# Nanobody mutations against an OTU domain-containing protein

The target was an OTU domain-containing protein from Macrosiphini.

Target sequence: MPKKSKPLTTPKKLIDVLGDGNCWYRCISLWINGSEEHHELVRLKLYQFFMTDNRVRAYVGDIDSYLDINPLNVIGTWATDVEIFATALMLNTNIYIYSDYHKSWQLFGKNGNYKDGVRVNENCLYMCHINRNHYSVVADVNDK

Starting nanobody, numbered sequentially along the chain: EVQLVESGGGLVQAGGSLRLSCVASGIGANLDYMAWYRQPPGNERDWVATIFGETTFYADSVKGRFTVSRDNAKNTLYLQMNSLEPEDTATYYCWDRENKIWGQGTLVTVSS

Co-folded model of the target and the binder:
Amino acid sequence: MPKKSKPLTTPKKLIDVLGDGNCWYRCISLWINGSEEHHELVRLKLYQFFMTDNRVRAYVGDIDSYLDINPLNVIGTWATDVEIFATALMLNTNIYIYSDYHKSWQLFGKNGNYKDGVRVNENCLYMCHINRNHYSVVADVNDK
Amino acid sequence: EVQLVESGGGLVQAGGSLRLSCVASGIGANLDYMAWYRQPPGNERDWVATIFGETTFYADSVKGRFTVSRDNAKNTLYLQMNSLEPEDTATYYCWDRENKIWGQGTLVTVSS
């Protein structure tokens, strides 16, 4: 029998990053490069991926119009769910985001799927969306 | 438990090349989310390169000279180091983000 998935519980421990409009990229840099200081490299890689990936194009449609409103390549531009979607694809990993507003975990899947509701603790990235304007890294969750 | 063993370090002259290996073993071992770090003598451990899914990232100091790759069939992570400089002298570690474990390290010495 395959192992049964376990639900993620609420966040217990957060690692905060500088709240300067780059916090999504700082969180990703902390997860994958060991420090939030490499956030500009993450932003550049995502921008390059954004401009070249057919799944992102299918999701967004008119890339140029999107970038006029959400200039992803400009330092300090806030990430939206579009950038989170693209990040999961680029890194080939599931990304789980706990919204403190909705009190729930949301999945941005490595295959471009979205799901509300959390399954198992797995090899992927966990973030917390705080006050609808900031991201922090989730380092641990409660036991129940 | 997962274990990581680095190899391939040694003494090399400036301008030379080395390929480092990191073999992962144990239940749950995989190479999907790995990194290379290095610790120069008397200094802190520095990030070198990350492989995350099919995407790679490199520190500015090694871009264009180092290439990270993996062979999942052999459970081995590689770091190809070209155009080595004396400043590349360090103990090199692989890091498994999922399991939060380090290898024991392999020493690279680049002489002028």

All structures and binding effects here were computed, and experiments might show something different.

## Design 1: D32N, T50A, T55H and R97E

Binder D32 had no steady contact, T50 hydrogen-bonded to target N33 and the I32 backbone, T55 bonded to the target M90 backbone, and R97 lay against target W31. Due to these mutations, the predicted interaction was severely undermined relative to the parent (the best design so far, here the starting nanobody). No reliable pose emerged. Losing the threonine hydroxyls may have mattered, but no mutation could be singled out.

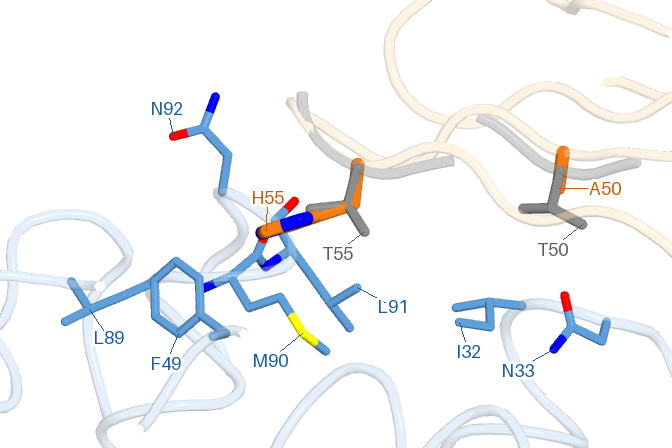
T55H and T50A laid onto the parent's pose near target I32, N33 and M90, with old side chains gray, new ones orange and target residues blue. These views use one predicted model apiece and draw its polar contacts as dashes; the text goes by what most predictions agree on, which may be fewer bonds.

## Design 2: T50E

In CDR2, T50 nestled against target I32 besides forming its hydrogen bonds. With T50E in place, the binder was predicted to fall far short of the parent. Its placement became uncertain, perhaps because a longer, charged side chain could not fit where threonine had.

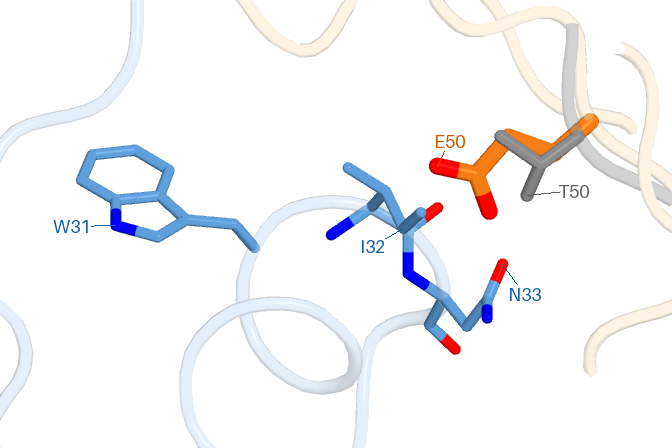
T50E laid onto the parent's pose beside target W31, I32 and N33.

## Design 3: D32F, Y33F, F52L and T56S

Binder D32 lacked a steady partner, Y33 bonded to the target N92 backbone, F52 rested on target I32, L91 and T93, and the T56 backbone bonded to target K45. When these mutations were tried, modelled binding dropped. There was no dependable pose to inspect, though losing the ring at 52 was one plausible cause.

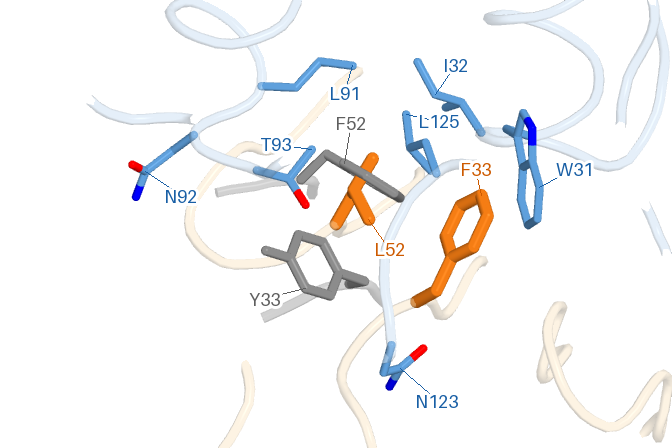
F52L and Y33F near target I32, L91, N92 and T93.

## Design 4: F57S

Binder F57, in CDR2, sat among target I32, L41, V42, K45 and L91. Due to F57S, the computed interaction was greatly weakened. The model could not settle on a complex, probably because small, polar serine left this largely hydrophobic patch uncovered.

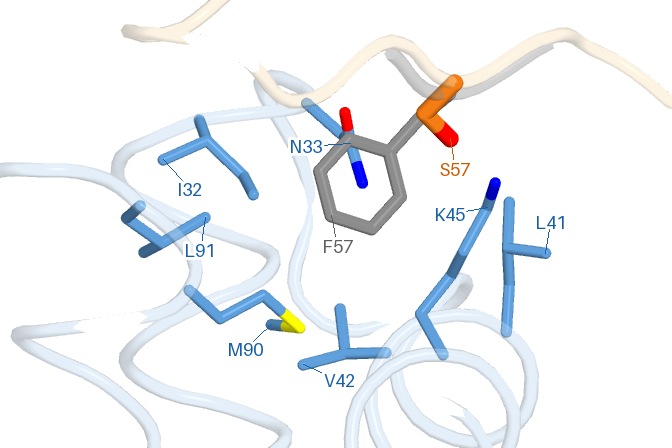
F57S laid onto the parent's pose among target I32, L41, V42, K45 and L91.

## Design 5: Y33F

In CDR1, Y33 leaned on target T93 while bonding to the N92 backbone. With Y33F in place, the binder roughly matched the parent in predicted binding. Phenylalanine only grazed target L91, N92 and T93, so the tyrosine's hydrogen bond appeared dispensable when the ring remained.

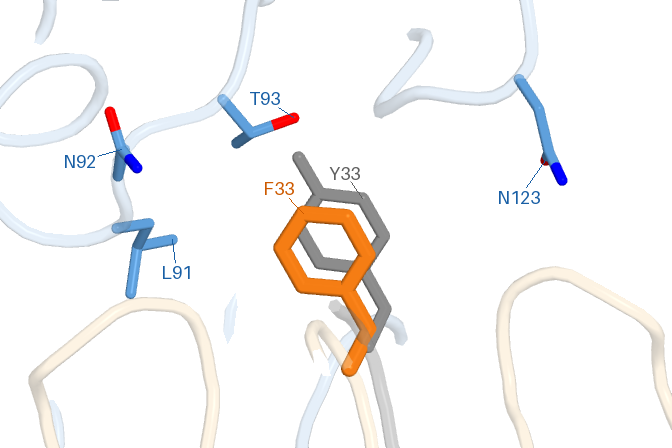
Y33F beside target L91, N92 and T93.

## Design 6: Y33V

Here valine replaced the same tyrosine that contacted target N92 and T93. Binding fell, according to the model, and the pose became unreliable. Since phenylalanine had been tolerated, the likely problem was valine's short reach or branched shape.

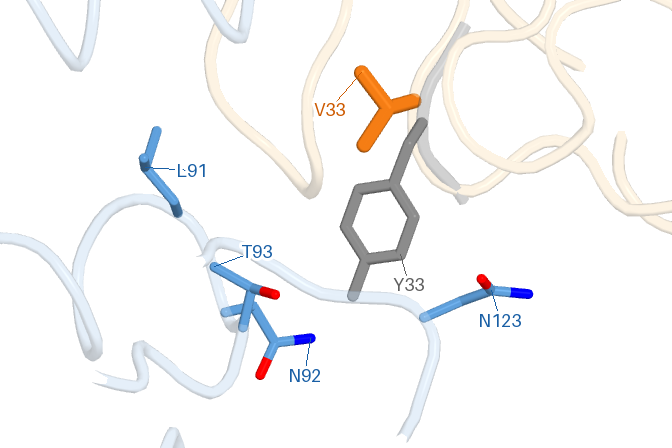
Y33V near target L91, N92 and T93.

## Design 7: F57E

This mutation put a negative charge in place of the ring lying between target I32, L41, V42, K45 and L91. Due to F57E, the predicted interaction was badly undermined, and no trustworthy pose remained. Any attraction to K45 apparently could not make up for placing a carboxylate among hydrophobic side chains.

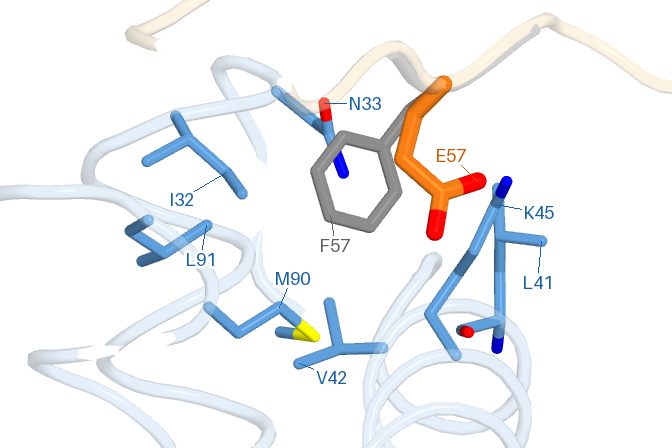
F57E laid onto the parent's pose near target I32, L41, V42, K45 and L91.

## Design 8: Y33K, T55M, E98L and K100E

Binder Y33 and T55 bonded to the backbones of target N92 and M90, respectively. In CDR3, E98 touched target N123, while K100 had no steady partner. With these mutations in place, the binder far outperformed the parent in the predictions and became the new parent.

K33 kept the bond to N92, M55 lay against target K45 and M90, and L98 reached target W31, E122 and N123. E100 bonded to the target M1 backbone, and framework W95 met target G34. Broader nonpolar packing may have helped, but this design could not apportion the credit.

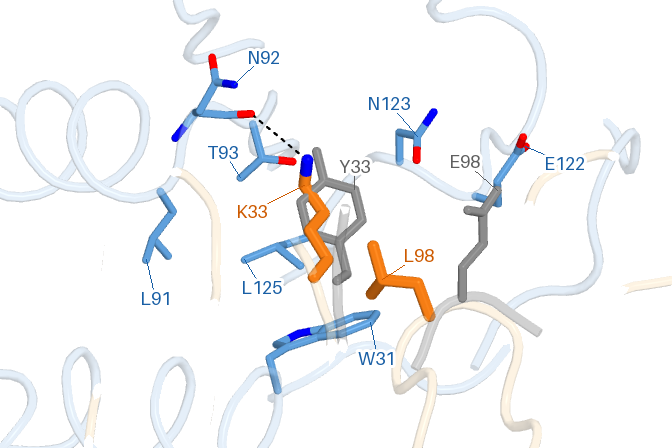
E98L and Y33K near target W31, N92, E122 and N123.

## Design 9: K33Y

This reversion replaced the lysine bonded to the target N92 backbone. When it was tried, predicted binding dropped. Tyrosine made the same bond and regained target T93, while binder W95 lost target G34. Lysine therefore seemed to contribute to the previous gain, perhaps through its flexibility or charge, although the contacts did not show why.

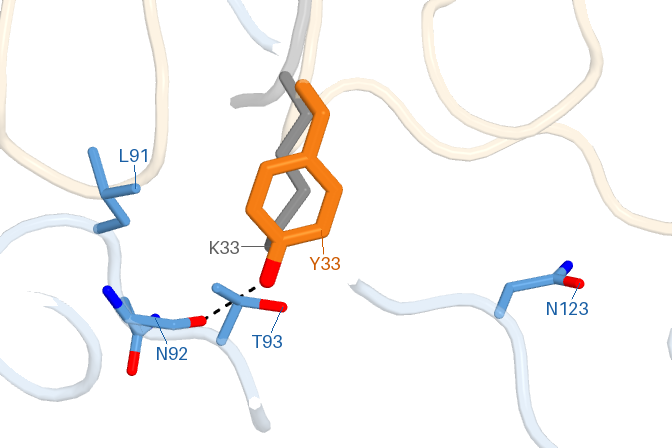
K33Y beside target L91, N92 and T93.

## Design 10: T56V

Binder T56, in CDR2, engaged target K45 through its backbone alone. Due to T56V, the modelled interaction was reinforced, and valine was carried forward.

The backbone bond persisted. Farther away, binder L98 gained target C124 and N99 bonded to target N123, while E100 lost its bond to target M1. Valine made no side-chain contact that explained the gain, so its effect may have been indirect, through loop shape.

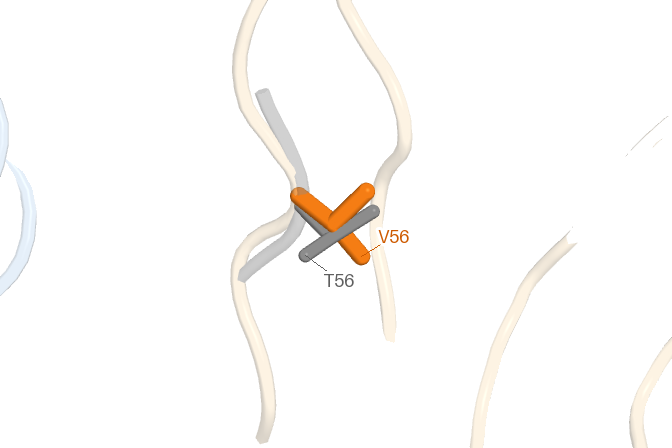
T56V, with no target residue close enough to be drawn.

## Design 11: F52T

The ring of binder F52, in CDR2, covered target I32, L91 and T93. With F52T in place, the binder was computed to underperform the parent by a wide margin. Threonine touched L91 and bonded to its backbone but no longer reached I32 or T93, and binder E54 lost its target contacts. A new hydrogen bond seemed a poor substitute for broad hydrophobic coverage.

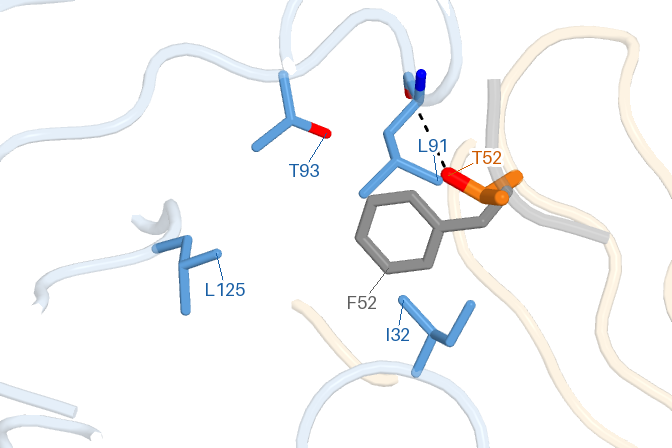
F52T near target I32, L91, T93 and L125.

## Design 12: E54D, M55R, R97I and L98E

Binder E54 formed a salt bridge with target R55 and a backbone bond with M90, but lay near the like-charged target D53. Binder M55 touched target F49 and M90, R97 bonded to the target W31 backbone, and L98 contacted target W31, N123 and C124.

When these mutations were tried, modelled binding dropped steeply, leaving no convincing pose. New charges at 55 and 98 may have disrupted packing, but the individual effects were unresolved.

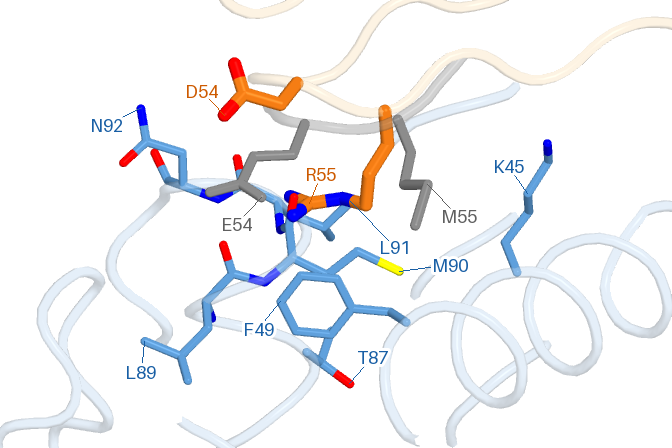
M55R and E54D laid onto the parent's pose near target K45, F49, M90 and N92.

## Design 13: K33F, M55T, V56L and L98E

Binder K33 bonded to target N92 and the V56 backbone to target K45. M55 rested on target F49 and M90, and L98 on target W31, N123 and C124. Due to these mutations, the predicted interaction was sharply weakened.

F33 and E98 scarcely reached the target, whereas T55 bonded to the M90 backbone and L56 kept the K45 bond. L98E had now appeared in two heavy losses, making it a suspect, though it was never tested alone.

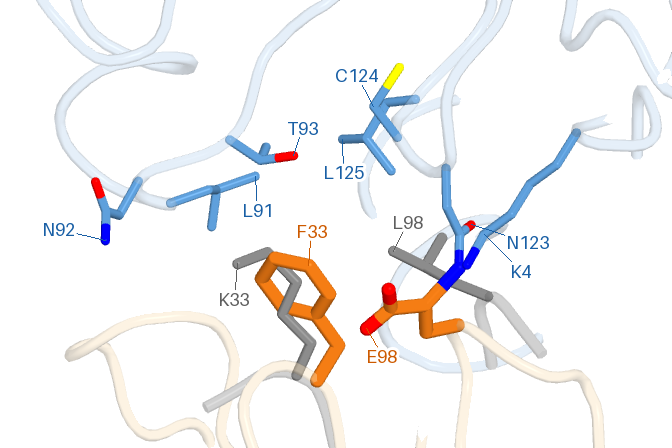
L98E and K33F near target N92, T93, N123 and C124.

## Design 14: I27Y, F52M, G53S and L98F

Binder I27 had no steady contact, and G53 only brushed target M90, L91 and N92. F52 covered target I32, L91 and T93, while L98 met target W31, N123 and C124. With these mutations in place, the binder trailed the parent in predicted binding.

Y27 still had no partner, S53 bonded to target N92, and F98 extended to target M1 and L125. However, M52 missed T93, and binder K33 exchanged its N92 bond for one to T93. Those losses may have outweighed the added contacts.

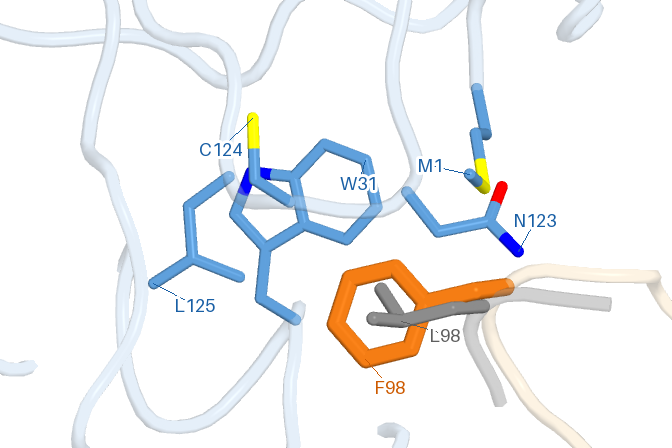
L98F among target M1, W31, N123, C124 and L125.

## Design 15: R97I

In CDR3, R97 lay against target W31 and bonded to its backbone. When R97I was tried alone, computed binding rose, and this design became the parent.

Isoleucine settled against target I32, while binder Y37 and F57 gained packing on target G34 and N33, respectively. Binder E54 lost its contacts, both attractive and repulsive. A compact hydrophobic residue probably suited I32 better than arginine did, a benefit hidden among the other mutations of design 12.

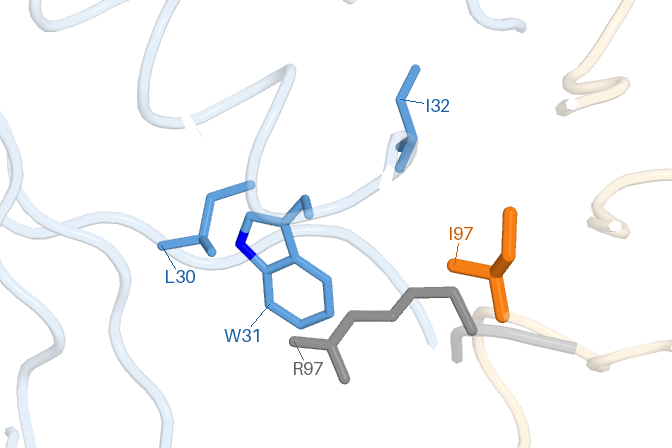
R97I beside target L30, W31 and I32.

## Design 16: K33S

Binder K33 still bonded to the target N92 backbone. Due to K33S, the modelled interaction was undermined. Serine made no lasting contact, and the packing just gained by binder Y37 and F57 disappeared. Like valine earlier, it was probably too short for this position.

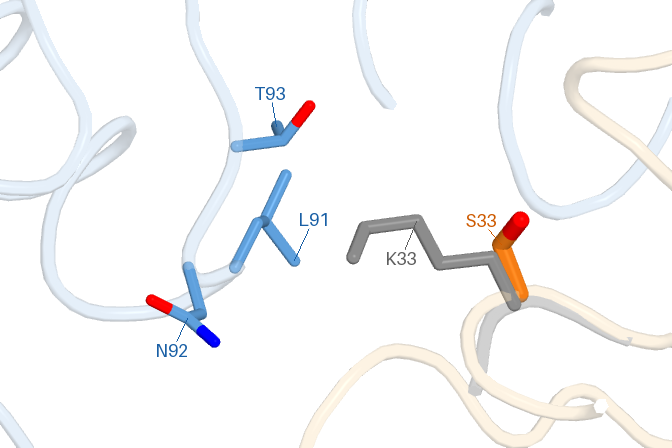
K33S near target L91, N92 and T93.

## Design 17: E54W

In this parent, CDR2 residue E54 had no steady target contact. With E54W in place, predicted binding was about level with the parent's, and the mutation was not kept. Tryptophan lay against target M90 and N92, suggesting that this spot had room for bulk but offered little reward for it.

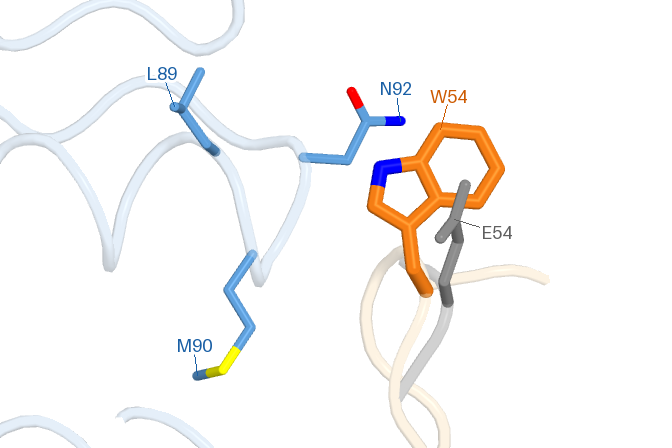
E54W beside target L89, M90 and N92.

## Design 18: M55T

Binder M55 rested on target K45 and M90. When the original threonine was tried again, modelled binding held about steady, and methionine was retained. T55 touched K45 and bonded to the M90 backbone, perhaps offsetting the lost packing. This suggested that T55M had not been the main source of the gain in design 8.

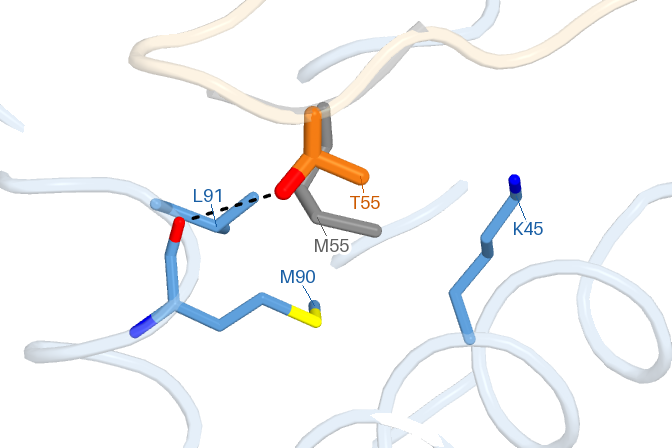
M55T near target K45, M90 and L91.

## What the predictions favored

The best design overall was design 15, carrying Y33K, T55M, T56V, R97I, E98L and K100E. It had a confidently modelled interface and was predicted to bind far better than the starting nanobody.

Final sequence: EVQLVESGGGLVQAGGSLRLSCVASGIGANLDKMAWYRQPPGNERDWVATIFGEMVFYADSVKGRFTVSRDNAKNTLYLQMNSLEPEDTATYYCWDILNEIWGQGTLVTVSS

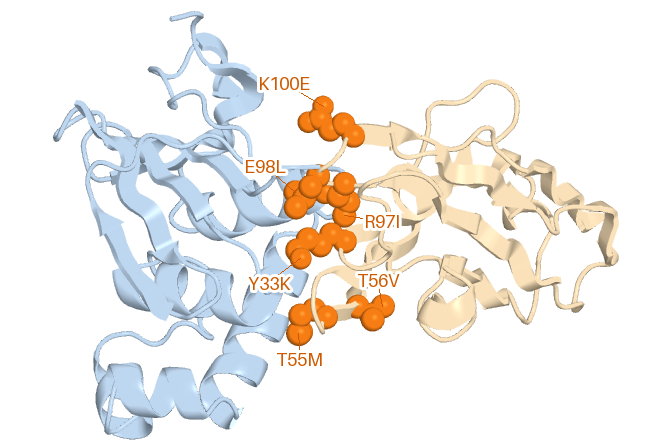
The final complex, with the target pale blue, the binder pale orange and side chains that differ from the start shown as orange spheres.

The predictions favored hydrophobic coverage centered on target I32 and L91. Binder F57 covered the patch extending to target L41, V42 and K45, F52 reached toward target T93 and L125, and I97 added packing on I32. Small, polar T50 supplied hydrogen bonds to target I32 and N33, while the unmutated framework residues Y37 and W47 contacted target G34.

Around this core, binder position 33 favored a long side chain, preferably lysine, reaching the target N92 backbone. Valine was preferred to threonine at 56. Leucine at 98 packed against target N123 and C124, although neither its contribution nor that of E100 was isolated. Position 54 accepted glutamate or tryptophan, and 55 accepted methionine or threonine.

The predictions argued against small polar replacements for the rings at 52 and 57, negative charge at 50 or 57, short side chains at 33 and, less certainly, glutamate at 98.